# Design review: an antibody Fv against YjbR

The target was the YjbR protein from Acidobacteriaceae, possibly a single domain of it: MTNTEAIERFRRIALGLPGAAEGSHAGAADFRVNDRIFVTLAYAARNQGTLKLTLKQQADFLAERSDIFEAVHGGWGRMGMTLIRLDADEDILSGAITTAYRNVVSKAATKRRAAKK

The starting Fv, with heavy (H:) and light (L:) chains each numbered sequentially, was: VH: DVQLQESGPSLVKPSQTLSLTCSVTGDSITSEFWSWIRKFPGNRLEYMGYVLNKENTFYNPSLKSRISITRDTSKNQYYLDLNSVTTEDTATYYCANWLLDYWGQGTLVTVSA VL: DIVLTQSPATLSVTPGNSVSLSCRASQSGFILLHWYQQKSHESPRLLIKYASESVSGIPSRFRGRGRGTRFRLSINSVETEDFGMYFCQQTYGGFTTFGGGTKLEIK

This is the structural model for those sequences.
């Protein structure tokens, strides 16, 4: 699989999720739900996608497949930003992208319901 | 507090369309994605699909073209239509949000001649 | 599609004892795995999210573990109110599937 093919697969999986839309930041594609980024292609030149994960999820993913996942270096990584190889098996890629997506949807719902109270 | 309530017929004849309504209170239906799930006799759960809007729906492939999930934002309701039912569609039907952390009470629908 | 296989199908336990329920996924991938309880005549209730994260209002005797394709729900010191059905659930590419369930019943 070429890097271009891997990028397009990442894009297709991200945009296949409910209400997902493509955006751009600093010249790189990002993917949003409710106008909040859940994954990006900022590291696509390195054959990596970027996932917004919780620290617990990051730790779990790294413990299972450190050959596929890597924490972003520095403060973003310490906040849960996690890299995934774009050439990972599709079920792993889809599961990881869906995890990041669900985090954003869940956080937005919690915030909206709290504001109504 | 988000609350969901299913309504519709409890008895449907084979070959007819099963039509159910989910009424949502405590939140706007436009703020989330909304699901239908059913539980068969024998306690097996089946995820049927979700809706956000006309362009953003998902249907379980096992239900193929028999299923339609739609919404009416002015009534804050969403709907299940299941065509050409058979006795194997007898189940308790639940509405729930996509996250599956809020569920309706469920409504038993029996498909019988 | 990802198939979730729960075992055992039925588990008989005396209140006060501890139990463990298993859920196995058919594929080696990352799975958003959640656990639900359903008592007779009630709707499913979320017990554990993301394999091991606690849910507000759920007793601490419910604990989840696992990664990869193998997951477990533990119930320490089972209480009479715990009897009922338990389901694992996952979402893959926007599609949700459930395990076949484990019935927890009094011995």
């Amino acid at each position: 699989m070429t890097n271009t093919e891997a990028i397009e697969r990442f894009r297709r999986i991200a945009l296949g999720l409910p209400g997902a839309a493509e955006g751009s930041h600093a010249g790189a594609a990002d993917f949003r739900v409710n106008d909040r980024i859940f994954v990006t292609l900022a590291y696509a030149a390195r054959n990596q996608g970027t996932l917004k994960l919780t620290l617990k999820q990051q730790a779990d993913f790294l413990a299972e497949r450190s050959d596929i996942f890597e924490a972003v270096h520095g403060g973003w990584g310490r906040m849960g930003m996690t890299l995934i190889r774009l050439d990972a098996d599709e079920d792993i890629l889809s599961g990881a992208i869906t995890t990041a997506y669900r985090n954003v949807v869940s956080k937005a719902a919690t915030k909206r319901r709290a504001a109504k109270k | 507090d988000v609350q969901l309530q299913e309504s519709g017929p409890s008895l449907v004849k084979p070959s007819q369309t099963l039509s159910l309504t989910c009424s949502v209170t405590g939140d706007s239906i436009t703020s989330e994605f909304w699901s239908w799930i059913r539980k068969f006799p024998g306690n097996r759960l089946e995820y049927m699909g979700y809706v956000l809007n006309k362009e953003n729906t998902f249907y379980n492939p096992s239900l193929k073209s028999r299923i339609s999930i739609t919404r009416d934002t002015s009534k804050n309701q969403y709907y299940l239509d299941l065509n050409s039912v058979t006795t194997e569609d007898t189940a308790t039907y639940y509405c729930a949000n996509w996250l599956l952390d809020y569920w309706g009470q469920g409504t038993l629908v029996t498909v019988s001649a | 599609d990802i198939v979730l296989t729960q075992s055992p199908a039925t588990l008989s336990v005396t209140p006060g004892n501890s139990v463990s329920l298993s859920c196995r996924a058919s594929q080696s991938g990352f799975i958003l795995l959640h656990w639900y309880q359903q008592k007779s005549h009630e709707s499913p209730r979320l017990l554990i999210k993301y394999a091991s994260e606690s849910v507000s209002g759920i007793p601490s005797r419910f604990r989840g573990r696992g990664r990869g394709t193998r997951f477990r729900l533990s119930i320490n010191s089972v209480e009479t109110e715990d009897f009922g059905m338990y389901f694992c659930q996952q979402t893959y590419g926007g599609f949700t599937t459930f395990g076949g369930g484990t019935k927890l019943e009094i011995k």

Binding was never measured; all structures and outcomes here are computed predictions.

## The heavy-chain loops and light-chain rim

Combining H:S31G with L:Y92K greatly diminished predicted binding. H:S31 had made a backbone hydrogen bond to target R112, and L:Y92 had rested against target D91 and S94. The candidate could not be placed reliably, and neither change could be blamed alone.

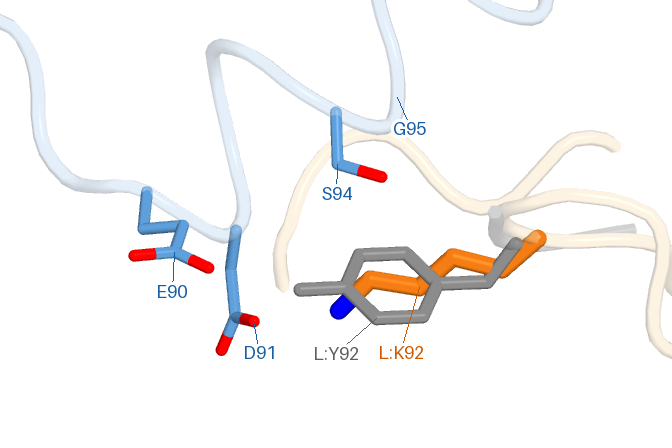
L:Y92K near target D91, S94 and G95, with the old side chain gray, the new one orange and target residues blue. Throughout, dashed lines are the polar contacts of just the one model drawn; only those that persist from model to model count as bonds in the text.

In the H:Y50K candidate, the modelled association was far weaker than in the incumbent, still the starting design. This CDR-H2 tyrosine had lain against target P18, and no dependable pose emerged without it. A flexible, charged lysine probably made a poor substitute for an aromatic ring beside proline.

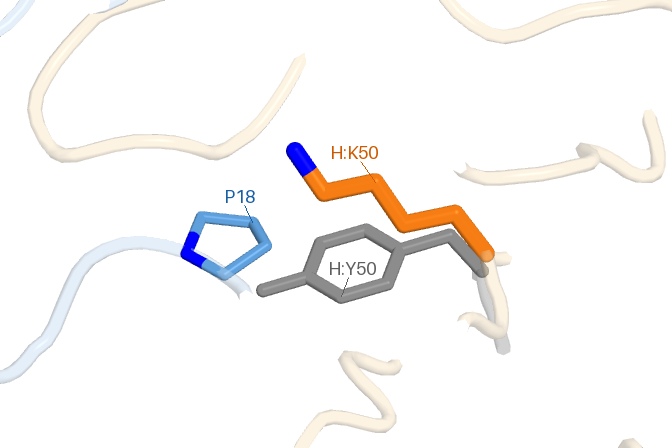
H:Y50K beside target P18, with the candidate overlaid on the earlier pose.

With H:D27W, H:E32W, L:L32Y and L:Y50N in place, the Fv was predicted to bind worse. The acids had formed salt bridges in the target's basic R112, R113 and K116 stretch, which tryptophan cannot do. L:L32 had contacted target T98, T99 and R102, and L:Y50 had also met R102. The new pose was too uncertain to show which change mattered.

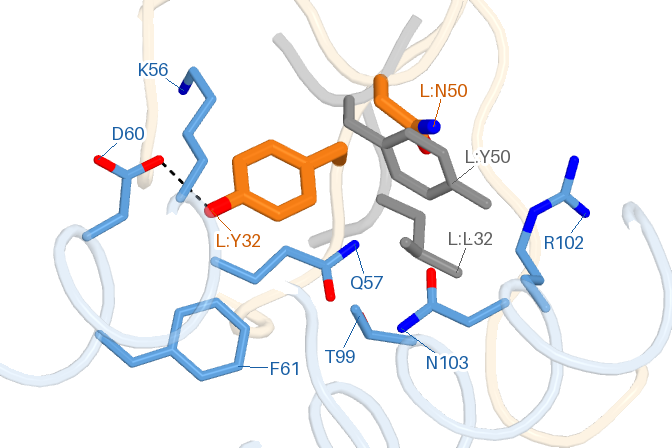
L:L32Y and L:Y50N near target Q57, T99 and R102.

## CDR-L3 beside target S94 and T98

For L:Y92N, the prediction was much better binding. Where tyrosine had simply leaned on target D91 and S94, asparagine hydrogen-bonded to the D91 backbone and to S94, while staying snug against the latter. A compact amide apparently suited this polar helix surface better than a bulky ring. The candidate became the incumbent.

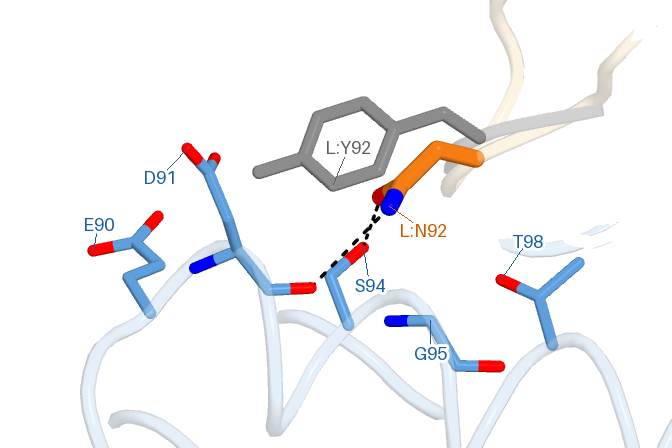
L:Y92N beside target D91, S94 and G95.

The L:G93N candidate was predicted to bind far less strongly than the new incumbent. Glycine had made backbone hydrogen bonds to target S94 and T98; asparagine kept only the T98 bond. The loop may have needed glycine's small size or backbone freedom to approach the helix closely.

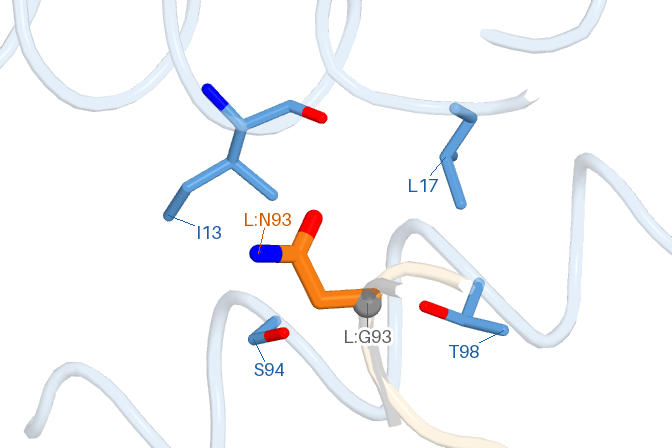
L:G93N near target S94 and T98.

Together, H:Y102V, L:F30V, L:T91S and L:G93S sharply reduced computed binding. L:F30 had nestled among target F61, E64, R65, F69 and I92; the smaller valine reached F61, F69 and G95. H:V102 only grazed target R113, where tyrosine had rested, and position L:91 remained marginal. L:S93 hydrogen-bonded to target S94 and T98, but L:N92 lost its hold on S94. Any of these losses could have contributed.

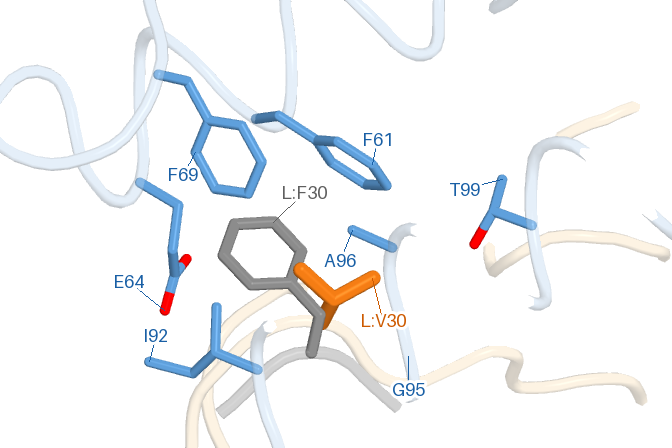
L:F30V among target F61, F69, I92 and G95.

## CDR-H3 along the R102 helix

With H:L99P, the predicted interaction was much weaker than the incumbent's, and the pose became unreliable. Leucine had covered target R102, V105 and S106 and made a backbone hydrogen bond to R102. Proline lacks a backbone NH and restricts loop shape, either of which might have disrupted that fit.

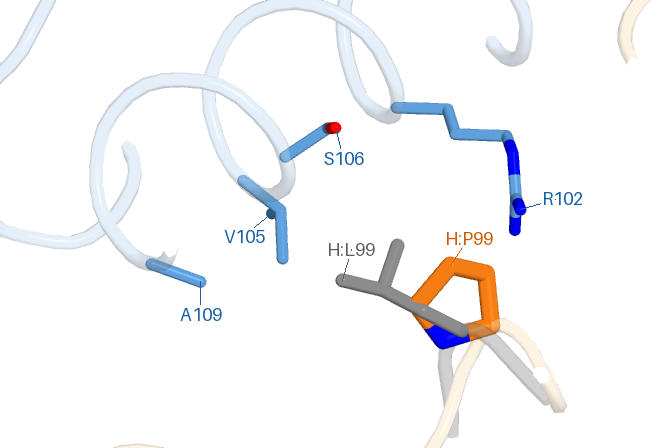
H:L99P near target R102, V105 and S106, overlaid on the earlier pose.

Carrying H:D27T, H:S28N, H:L99I and L:Y50Q, the Fv was expected to bind worse. Isoleucine retained the R102 contacts but no longer reached target V105 or S106. L:Q50 hydrogen-bonded to target Q57, leaving R102, which tyrosine had engaged. H:T27 gave up the salt bridge to target R112, while H:N28 added only a glancing contact with K116. The individual costs were not separable.

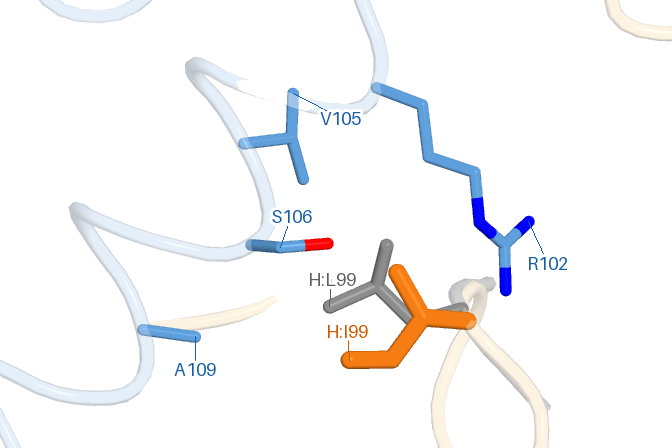
H:L99I near target R102, V105 and S106.

The computed outlook for H:N97K, H:Y102H, L:E53R and L:N92I was much worse binding. Isoleucine could not reproduce the side-chain hydrogen bonding of L:N92. H:N97 and H:Y102 had sat by target R113, and L:E53 by target K56, so the added positive charges may have been repelled. Without a trustworthy pose, that remained conjecture.

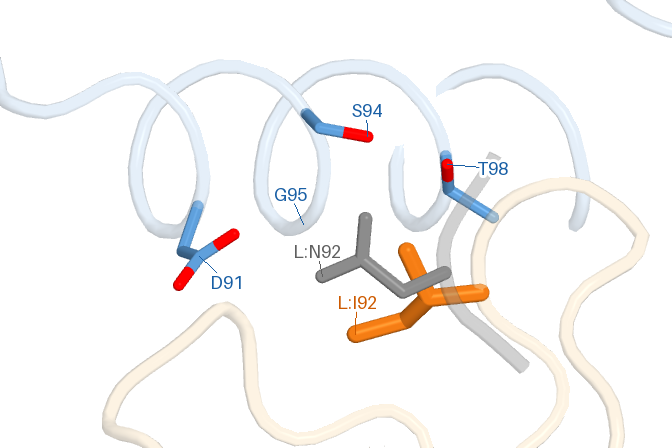
L:N92I near target D91, S94 and G95, overlaid on the earlier pose.

## The light chain around target E64, D91 and R102

The candidate with L:I31L and L:T91D was predicted to bind far more strongly than the incumbent. L:I31 had lacked a stable contact, whereas leucine settled against target F61 and E64. L:T91 had only brushed target T98, whereas aspartate formed a salt bridge with R102. Added nonpolar contact and charge pairing could both have helped, even as CDR-H1 lost its bonds to target R112. Both changes were carried forward.

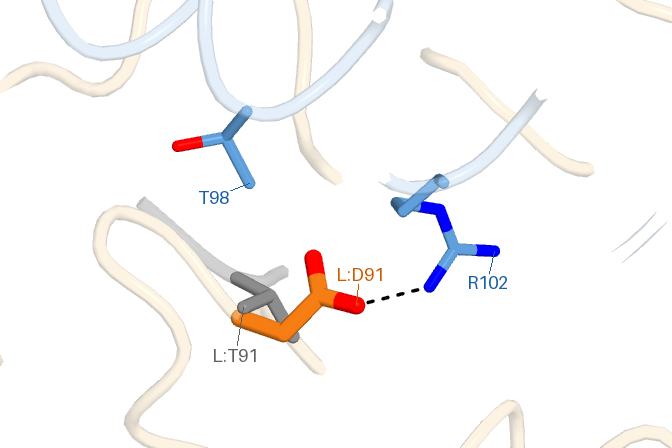
L:T91D beside target T98 and R102.

Adding H:F33L, H:D101T, L:S52R and L:N92K enhanced predicted binding, and this candidate became the incumbent. L:R52 formed a salt bridge with target E64, where serine had only skimmed K56 and D60. L:K92 traded asparagine's hydrogen bonds for a salt bridge with target D91, lying along S94 and G95. H:L33 met target P18 instead of V33, N34 and V105, and position H:101 had no lasting contact before or after.

Charge complementarity was a plausible explanation, though no change was isolated. Lysine at L:92 had also appeared in the first candidate, so its value may have depended on the surrounding sequence.

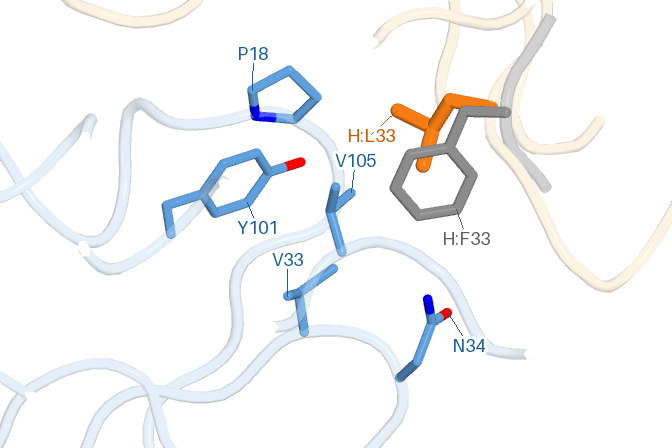
H:F33L near target P18, V33, N34 and V105.

With L:G29S and L:Y50D, modelled binding was about as strong as the incumbent's, which was retained. Position L:29 stayed at the fringe near target G95. L:D50 hydrogen-bonded to target Q57, giving up tyrosine's contact with T99 and its hold on R102. Those contacts therefore seemed dispensable in this setting.

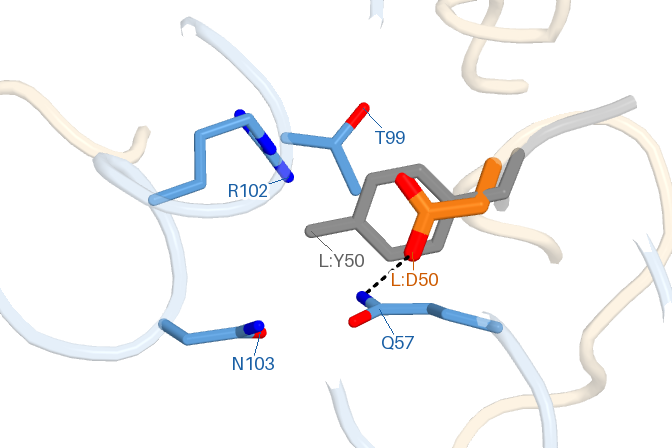
L:Y50D near target Q57, T99 and R102.

Introducing L:D91W and L:K92H weakened predicted binding. Tryptophan still lay against target R102 but could not form the salt bridge, and histidine lost lysine's contacts, including the bridge to target D91. New salt bridges from H:D27 to target R113 and K116 evidently did not compensate. The result supported the CDR-L3 charges as a pair, without ranking them.

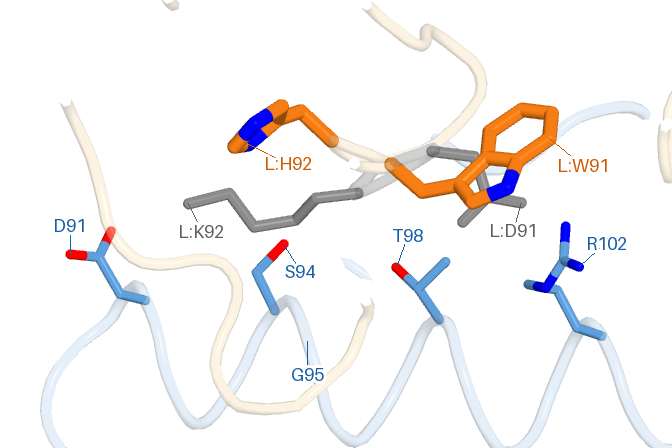
L:D91W and L:K92H near target D91, S94 and R102.

For L:F30G with L:Y50L, the prediction was worse binding. Glycine vacated the patch formed by target F61, E64, R65, F69 and I92. L:L50 kept target T99 but lost R102, which gained a hydrogen bond from L:H34. Since L:Y50 had been replaced once without evident cost, the missing phenylalanine was the likelier cause.

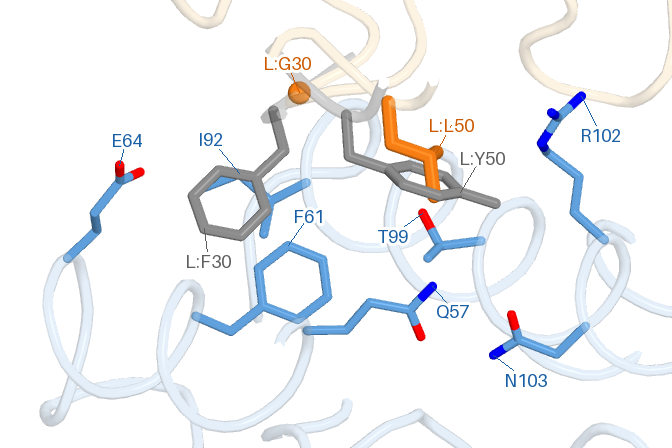
L:F30G and L:Y50L near target F61, I92, T99 and R102.

## The heavy chain near target P18 and G19

The H:N56M candidate was computed to bind about as strongly as the incumbent and was not adopted. Both asparagine and methionine only grazed target G19, so this CDR-H2 position probably contributed little.

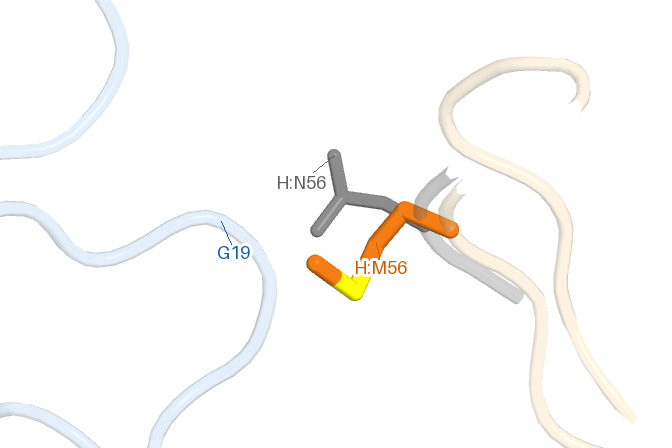
H:N56M beside target G19.

Pairing H:S31G with H:W98Y roughly preserved predicted binding, and the incumbent stood. Tyrosine kept tryptophan's contacts with target P18, Y101 and V105, losing R102. The backbone hydrogen bond at H:31 moved from target K107 to N34, while H:E32 switched from S106 to K107. The smaller aromatic seemed adequate, and CDR-H1 appeared able to change partners.

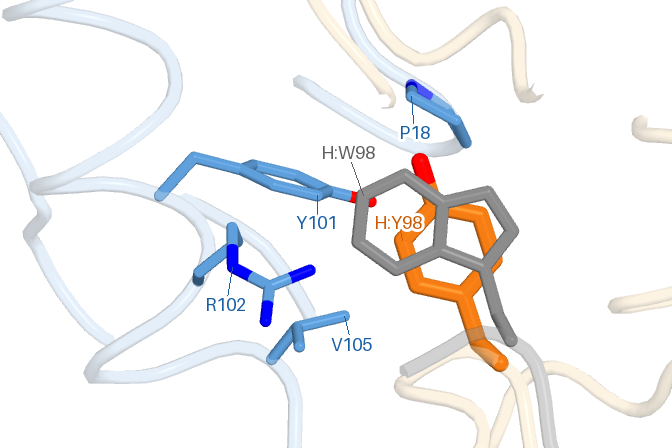
H:W98Y among target P18, Y101, R102 and V105.

## The interface as a whole

The best design carried H:F33L, H:D101T, L:I31L, L:S52R, L:T91D and L:Y92K relative to the start. It had a confidently modelled interface and was predicted to bind far better than the starting Fv.

Its sequence was: VH: DVQLQESGPSLVKPSQTLSLTCSVTGDSITSELWSWIRKFPGNRLEYMGYVLNKENTFYNPSLKSRISITRDTSKNQYYLDLNSVTTEDTATYYCANWLLTYWGQGTLVTVSA VL: DIVLTQSPATLSVTPGNSVSLSCRASQSGFLLLHWYQQKSHESPRLLIKYARESVSGIPSRFRGRGRGTRFRLSINSVETEDFGMYFCQQDKGGFTTFGGGTKLEIK

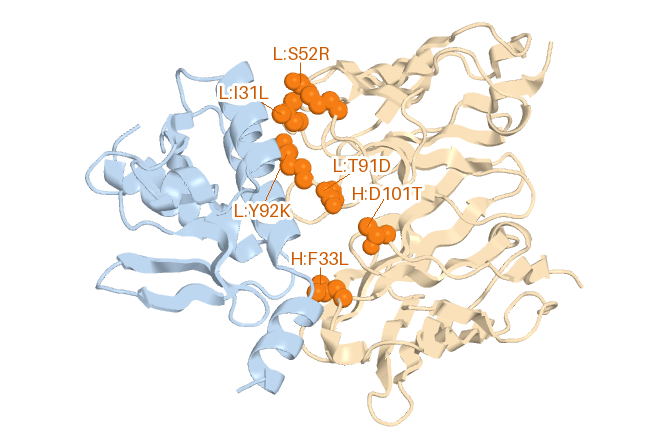
The final complex, with the target pale blue, the binder pale orange and side chains differing from the start as orange spheres.

The predictions favored a large hydrophobic side chain at L:30, against target F61, F69 and I92, with leucine alongside at L:31. Around these, they favored complementary charges: aspartate at L:91 for target R102, arginine at L:52 joining framework L:R67 at target E64, and lysine at L:92 for target D91. These charges were introduced alongside other changes, so their separate worth remained uncertain. Asparagine at L:92 was the only substitution that improved predicted binding alone.

Along the target's R102 helix, the models favored glycine at L:93 beside T98, leucine at H:99 against R102 and V105, and an aromatic at H:98 against P18, Y101 and V105. Tyrosine at H:50 also covered target P18. Positions H:31, H:56, L:29 and L:50 looked more tolerant, and the early salt bridges to the target's basic tail were absent from the best design.

The clearest changes to avoid, on these predictions, were lysine at H:50, proline at H:99 and asparagine at L:93. Combined changes also argued against shrinking L:F30 or removing the CDR-L3 charges together.